A glycine sits just past the end of a helix in the SCP2 domain-containing protein from Anaerolineae, in a loop where the lack of a side chain leaves the backbone easy to approach. That loop and a largely nonpolar patch on the neighboring helices made up the site for this nanobody.

Target sequence: MAYTIEGLIAMAPKAFKVDKAKGVDTSIQVNVTGSQAGQWNVVIKDSQVTINKGAHPKPEITVTADTADILAVAEGKLDPTKALLMGKAKISGDMGEATKLMSLFM

Starting nanobody: QVQLQESGGGLVQPGGSLRLSCAASGRTFSTQSMGWFRQAPGKGREFVASINGFSGSTDYTDSVKGRFTISRDNAKNTMYLQMNNLKPEDTATYYCARKKLALPLYEEDLYAHWGQGTQVTVSS

Predicted complex (target, then binder):
Amino acid sequence: MAYTIEGLIAMAPKAFKVDKAKGVDTSIQVNVTGSQAGQWNVVIKDSQVTINKGAHPKPEITVTADTADILAVAEGKLDPTKALLMGKAKISGDMGEATKLMSLFM
Amino acid sequence: QVQLQESGGGLVQPGGSLRLSCAASGRTFSTQSMGWFRQAPGKGREFVASINGFSGSTDYTDSVKGRFTISRDNAKNTMYLQMNNLKPEDTATYYCARKKLALPLYEEDLYAHWGQGTQVTVSS
């Protein structure tokens, strides 16, 4: 099976760690560049996650990353912590919250 | 490509312990996520335990939490499943496999390079 950004988005709600999301209330704009470019937003509230296509009107966090890097992380070929340290993702907003959000899906 | 071989199965009494090994050949798996599944007669193959390739984070199916421990020894290119306080319902063929996707999803079709399995029988 070839993995795509849209395929990963479809699986993400099932991967969401509800037990670790208590008290999390945030919105994340996800901008994907490269071959499968697109925009999605992730809203987390009341231990629930909603993922919508398109832009969030006022996201608390914005993450921008290239298709190839996202797929490499998802396929276990690239360490997500190392990817952040190498600058493969551009993050704006609260970095502590961004780290917390990574743990909810990893 | 990695090739996996399980060993360490056998017959034990309820309450006993076994340690399963999953030896990899061809390539190292020091950064690869791996997992254990089991299949009882007449049932599908079910998830038992997983270890993340980068973080070393582990996850377990509920029925084995507190009794089973997954680990790995990268120098020996081997993953282990320590099984304590074994119960008759743990009787199954145990398989190890490489995880294709790093997400915390444990469906069988997200795994590859399955070993041939090792039998664990828990019986008085």

All structures and binding effects here were computed, and it would take experiments to confirm them. Numbering runs sequentially along each chain, without an antibody numbering scheme.

In the starting model, the binder's Phe54, in CDR2, lay against the target loop from Gly76 to Asp79. In CDR3, Leu101 rested on target Tyr3, Leu8, Met11, Ala74 and Glu75, and Ala102 made a backbone-to-backbone hydrogen bond with target Ala74. Further along CDR3, Pro104 and Leu105 flanked target Ala15, while Glu107 formed a salt bridge with target Lys14. Each round edited the best design so far, the incumbent, and was judged against it.

Round 1 made the CDR1 edit Thr31Ile, which was predicted to bind far more weakly. The threonine had only grazed target Gly76, yet with isoleucine the nanobody could not be placed with confidence. Losing the hydroxyl or adding bulk may have mattered, though so light a contact explained little.

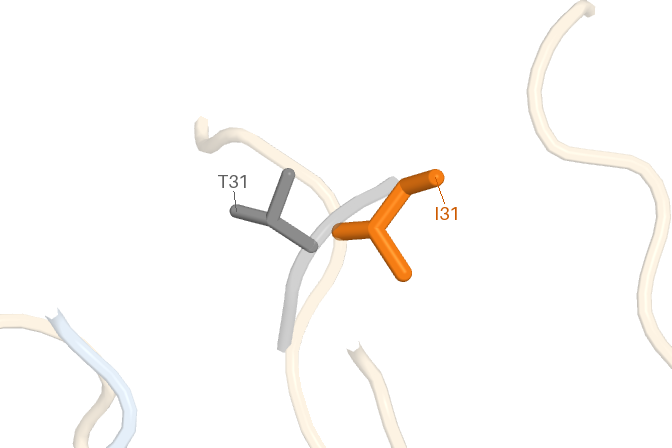
Thr31Ile is shown with the old side chain in gray and the new one in orange; target residues, blue in these close-ups, are too distant to appear here. Dashes in these pictures mark polar contacts in a single prediction; the text follows the consensus of the predictions, so the two can differ.

In round 2, Thr31Val underperformed badly in silico, again without a reliable pose. Valine is nearly the same shape as threonine, with a methyl in place of the hydroxyl. That suggested polarity, more than size, was what counted near target Gly76.

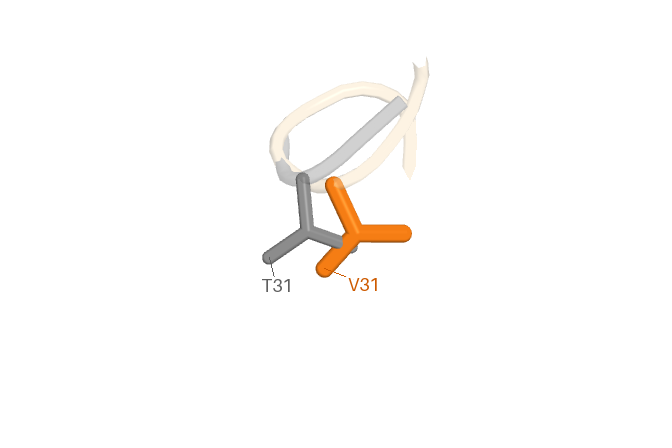
Thr31Val is shown with no target residue near enough to be drawn.

Phe54Leu, in round 3, was expected to reduce affinity sharply. The binder's phenyl ring had spread across target Gly76, Lys77, Leu78 and Asp79, and the leucine variant had no dependable placement. A smaller, branched side chain probably could not cover this loop as a flat ring did.

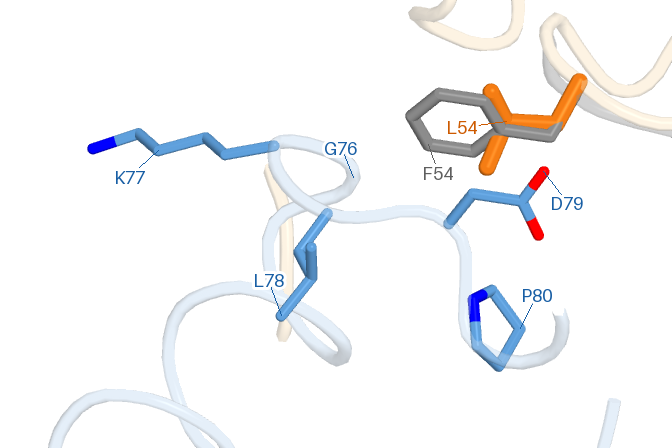
Phe54Leu is shown beside the target loop from Gly76 to Pro80.

Round 4 moved to CDR3 with Leu105Met, and the variant underperformed in silico. Leucine had nestled against Met11, Lys14 and Ala15 on one face of a target helix, whereas the methionine model was too uncertain to read. Methionine is also nonpolar, so its longer, more flexible chain was a plausible cause.

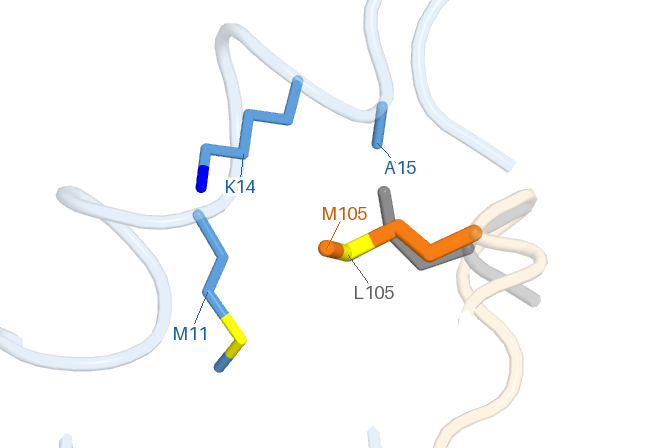
Leu105Met appears with target Met11, Lys14 and Ala15.

Round 5 combined Leu105Thr with Leu110Ile, and the pair was predicted to bind much more weakly. No trustworthy complex emerged. Threonine put a small polar group where leucine had covered the target helix, while Leu110, also in CDR3, had merely brushed target Tyr3. The first edit looked more disruptive, but their effects could not be separated.

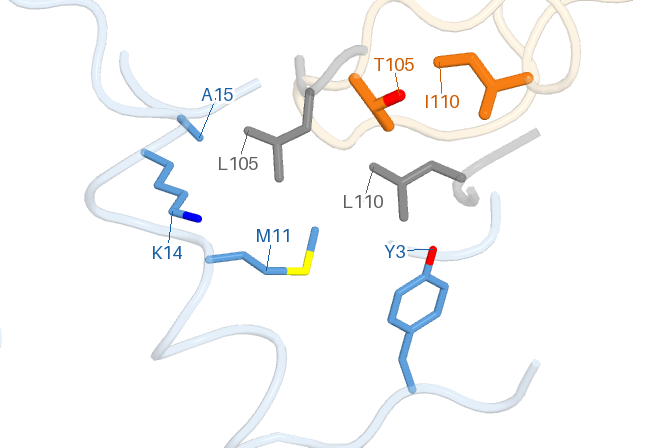
Leu105Thr and Leu110Ile appear with target Tyr3, Met11, Lys14 and Ala15.

Round 6 tried Leu105Ile, which outperformed the starting design in silico and became the incumbent. Isoleucine touched the same target residues as leucine, Met11, Lys14 and Ala15, so the contacts alone did not explain the gain. Branching closer to the backbone may have restricted the side chain to a shape that suited the helix while keeping it fully nonpolar.

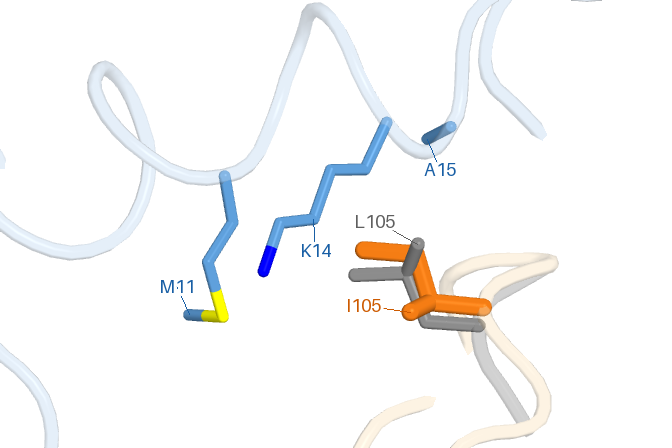
Leu105Ile is drawn against target Met11, Lys14 and Ala15.

Phe54Tyr, in round 7, was expected to enhance affinity and was carried forward with Ile105. Where phenylalanine had offered only packing, tyrosine hydrogen-bonded to the backbone of target Val73, Gly76, Lys77 and Leu78, and its packing extended to target Val73, Pro80 and Met106. CDR1 engaged too: Thr31 bonded to the backbone of target Gly76, and Gln32 to that of Glu75 and Gly76. The end of a helix often leaves backbone groups without partners, and a hydroxyl on a rigid ring was probably well placed to satisfy them.

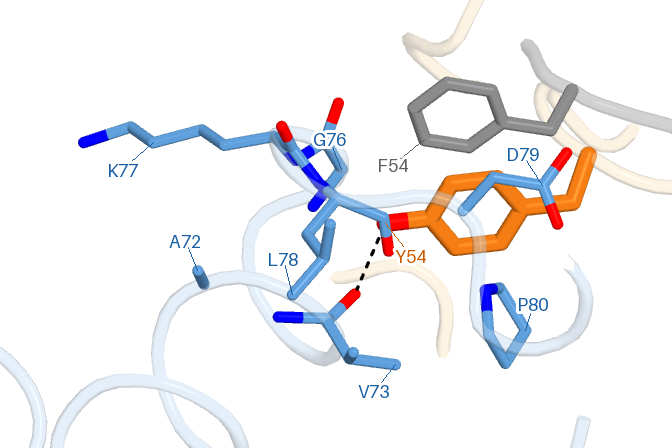
Phe54Tyr is shown with target Ala72, Val73 and the loop from Gly76 to Pro80.

With Glu107Ser in round 8, the nanobody was predicted to bind far more weakly than the incumbent. The edit removed the CDR3 salt bridge to target Lys14, and no convincing pose remained. Serine is short and neutral, so it presumably lacked both the reach and the charge to hold that lysine.

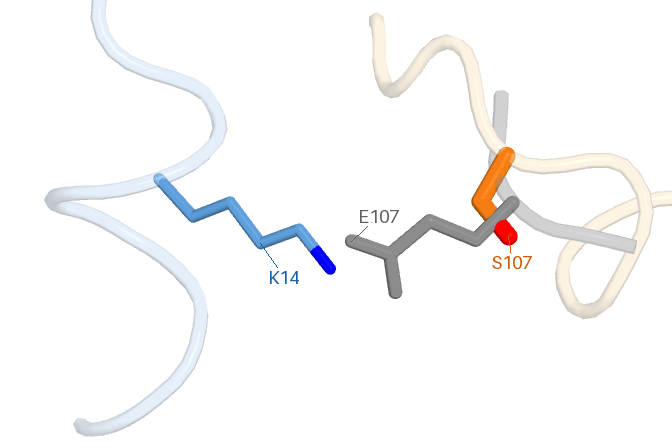
Glu107Ser is shown with target Lys14.

Round 9 tested Lys100Arg in CDR3, which underperformed in silico by a wide margin. The lysine had leaned on target Tyr3, and the arginine variant could not be positioned reliably. Since the charge was unchanged, the broader guanidinium group may have fitted poorly, although the contacts gave no clear reason.

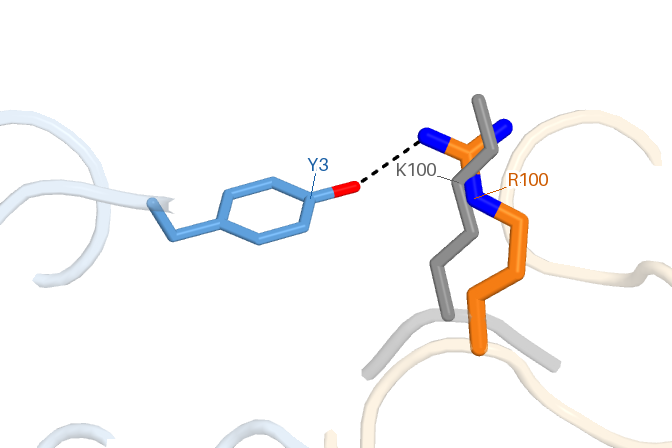
Lys100Arg is shown with target Tyr3.

Tyr54Pro followed in round 10 and was expected to reduce affinity greatly. Proline touched only target Gly76. The tyrosine's hydrogen bonds vanished, as did those from binder Thr31 and Gln32, and a new contact between binder Leu103 and target Met106 did not compensate. This suggested that the tyrosine also helped seat CDR1 against the loop.

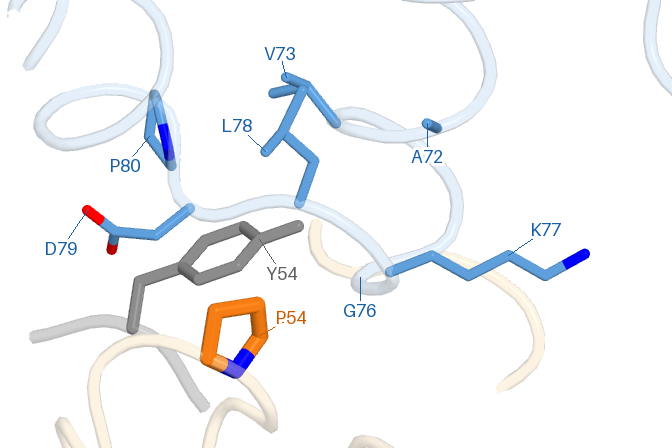
Tyr54Pro appears with target Ala72, Val73 and Gly76 through Pro80.

Round 11 returned to CDR1 with Thr31Leu, and the design was predicted to bind much more weakly. By now the threonine was hydrogen-bonded to the backbone of target Gly76, which a leucine side chain cannot do, and the variant's pose was uncertain. As with isoleucine and valine, the missing hydroxyl was the likeliest explanation.

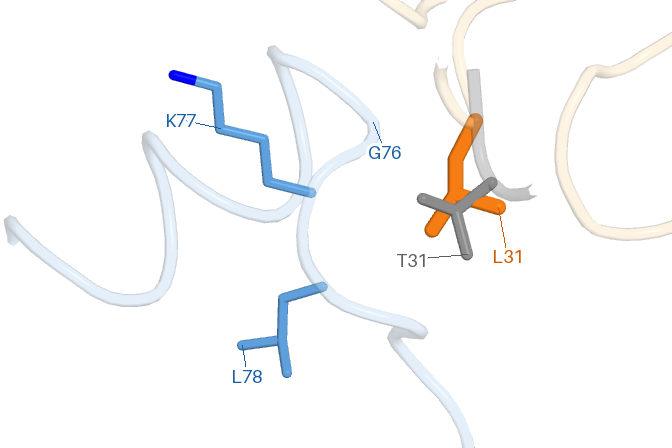
Thr31Leu appears beside target Gly76, Lys77 and Leu78.

In round 12, Tyr54Leu heavily underperformed the incumbent in silico and yielded no credible binding mode. Leucine offered neither a ring to lie across the target loop nor a hydroxyl for its backbone. Together with round 3, this implied that hydrophobicity alone was not enough at this position.

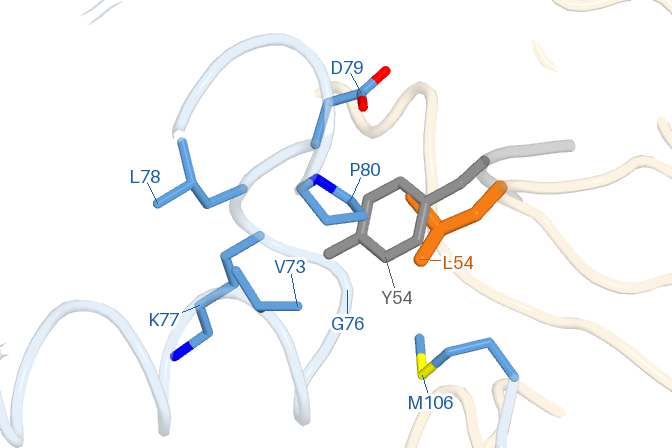
Tyr54Leu is drawn with target Val73, Gly76 through Pro80, and Met106.

Round 13 paired Ala102Met with Leu103Phe in CDR3, and the result was predicted to bind more tightly, so both edits joined the incumbent. Met102 kept the backbone hydrogen bond to target Ala74 and added packing against target Ala74, Gly76 and Met106. Binder Leu103 had reached only target Ala15, whereas Phe103 settled among target Leu8, Met11, Ala12, Ala15 and Phe105. Binder Leu110 also picked up target Met11, though binder Gln32 lost its hydrogen bonds. Burying more nonpolar surface probably outweighed that loss, but this round alone could not assign the credit to either edit.

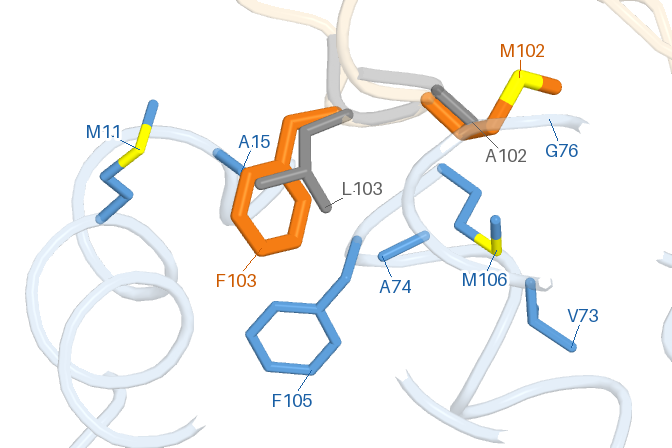
Ala102Met and Leu103Phe are shown among target Met11, Ala15, Val73, Ala74, Gly76, Phe105 and Met106.

Pro104Ala, the edit in round 14, was expected to reduce affinity severely. This CDR3 proline had fitted against target Ala15, Lys17, Phe105 and Met106, while alanine made no lasting contact. Its neighbors loosened as well: Met102 left target Gly76, and Ile105 left target Lys14 and Ala15. Binder Gln32 regained a bond to target Gly76 and binder Asn52 met target Met106, without making up the difference. Proline likely both packed against the target and braced CDR3.

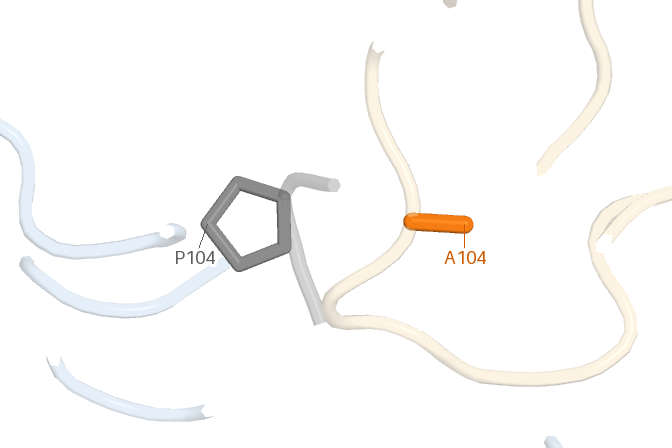
Pro104Ala is shown with no target residue close enough to be included.

Round 15 brought Tyr54Arg and Phe103Asn together, and the variant greatly underperformed in silico, with no well-defined complex. A flexible, charged chain replaced the ring on the target loop, and a small amide replaced the ring in the nonpolar patch. Either could have caused the loss.

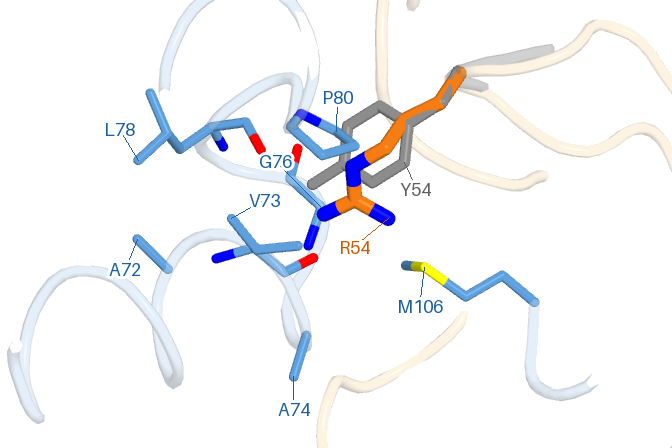
Tyr54Arg is shown with target Ala72, Val73, Ala74, Gly76, Leu78, Pro80 and Met106.

Met102Ala and Pro104Ala, combined in round 16, gave a design predicted to bind far more weakly. Both original side chains had touched target Met106, and without them the nanobody found no reliable placement. Because Pro104Ala had been very costly alone, this said little about the methionine's own worth.

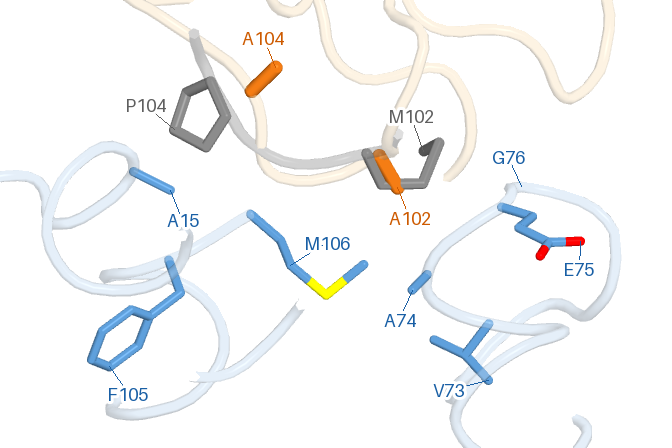
Met102Ala and Pro104Ala appear with target Ala15, Val73 through Gly76, Phe105 and Met106.

In round 17, Phe103Leu underperformed the incumbent in silico. Leucine still touched target Met11 and Ala15 but no longer reached target Leu8, Ala12 or Phe105. Binder Met102 also lost target Met106, and binder Leu110 lost target Met11. With Met102 retained, this reversion isolated a contribution from the phenylalanine, probably through fuller coverage of the nonpolar patch.

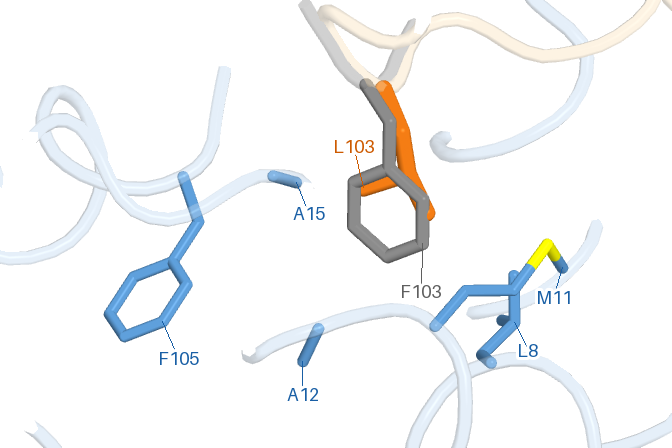
Phe103Leu is drawn among target Leu8, Met11, Ala12, Ala15 and Phe105.

Round 18 made Tyr54Gly, which was expected to reduce affinity by a large margin. Glycine held no consistent contact with the target, and binder Leu110 slipped away from target Met11. Removing the side chain gave up both the packing and the hydrogen bonds along the loop, and may also have made CDR2 more flexible.

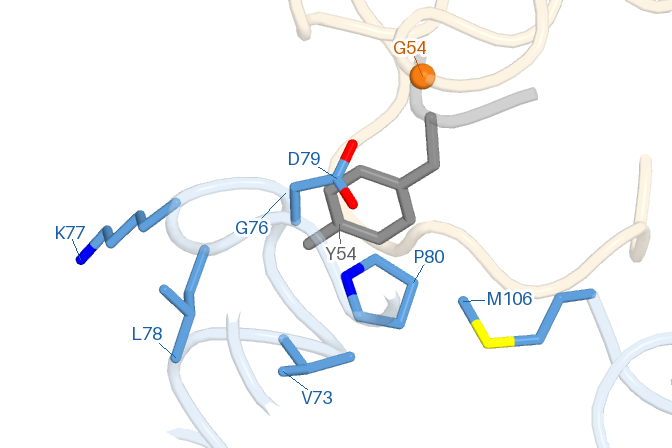
Tyr54Gly is shown with target Val73, Gly76 through Pro80, and Met106.

The best design overall was the one from round 13, carrying Phe54Tyr, Ala102Met, Leu103Phe and Leu105Ile. It was predicted to bind far more tightly than the starting nanobody, and its interface was modelled with confidence.

Final nanobody: QVQLQESGGGLVQPGGSLRLSCAASGRTFSTQSMGWFRQAPGKGREFVASINGYSGSTDYTDSVKGRFTISRDNAKNTMYLQMNNLKPEDTATYYCARKKLMFPIYEEDLYAHWGQGTQVTVSS

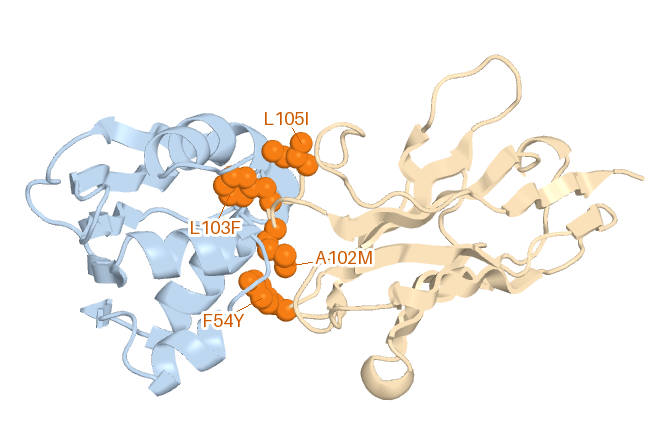
The final complex is shown with the target in pale blue, the binder in pale orange, and the side chains that differ from the start as orange spheres.

At the target's glycine loop, the predictions favored hydroxyl groups able to reach the backbone. Binder position 54 did best as tyrosine, which in the final model packed along the loop and bonded to target Val73, Gly76 and Leu78. Position 31 did best as threonine, bonded to target Gly76.

Over the helical patch, they favored a closely fitted nonpolar stretch of CDR3: leucine retained at 101, an aromatic ring at 103, proline at 104 and isoleucine at 105. Methionine at 102 added packing and preserved the backbone bond to target Ala74, though its separate benefit was never established. At either end of that stretch, they favored keeping Lys100 against target Tyr3 and the acidic Glu107 opposite target Lys14.

The binder edits to avoid, by these predictions, were nonpolar replacements at 31, loss of the aromatic ring at 54 or 103, alanine at 104 and removal of the charge at 107. Even conservative swaps such as Lys100Arg and Leu105Met were expected to reduce affinity, so side-chain shape appeared to matter here as well as chemical class.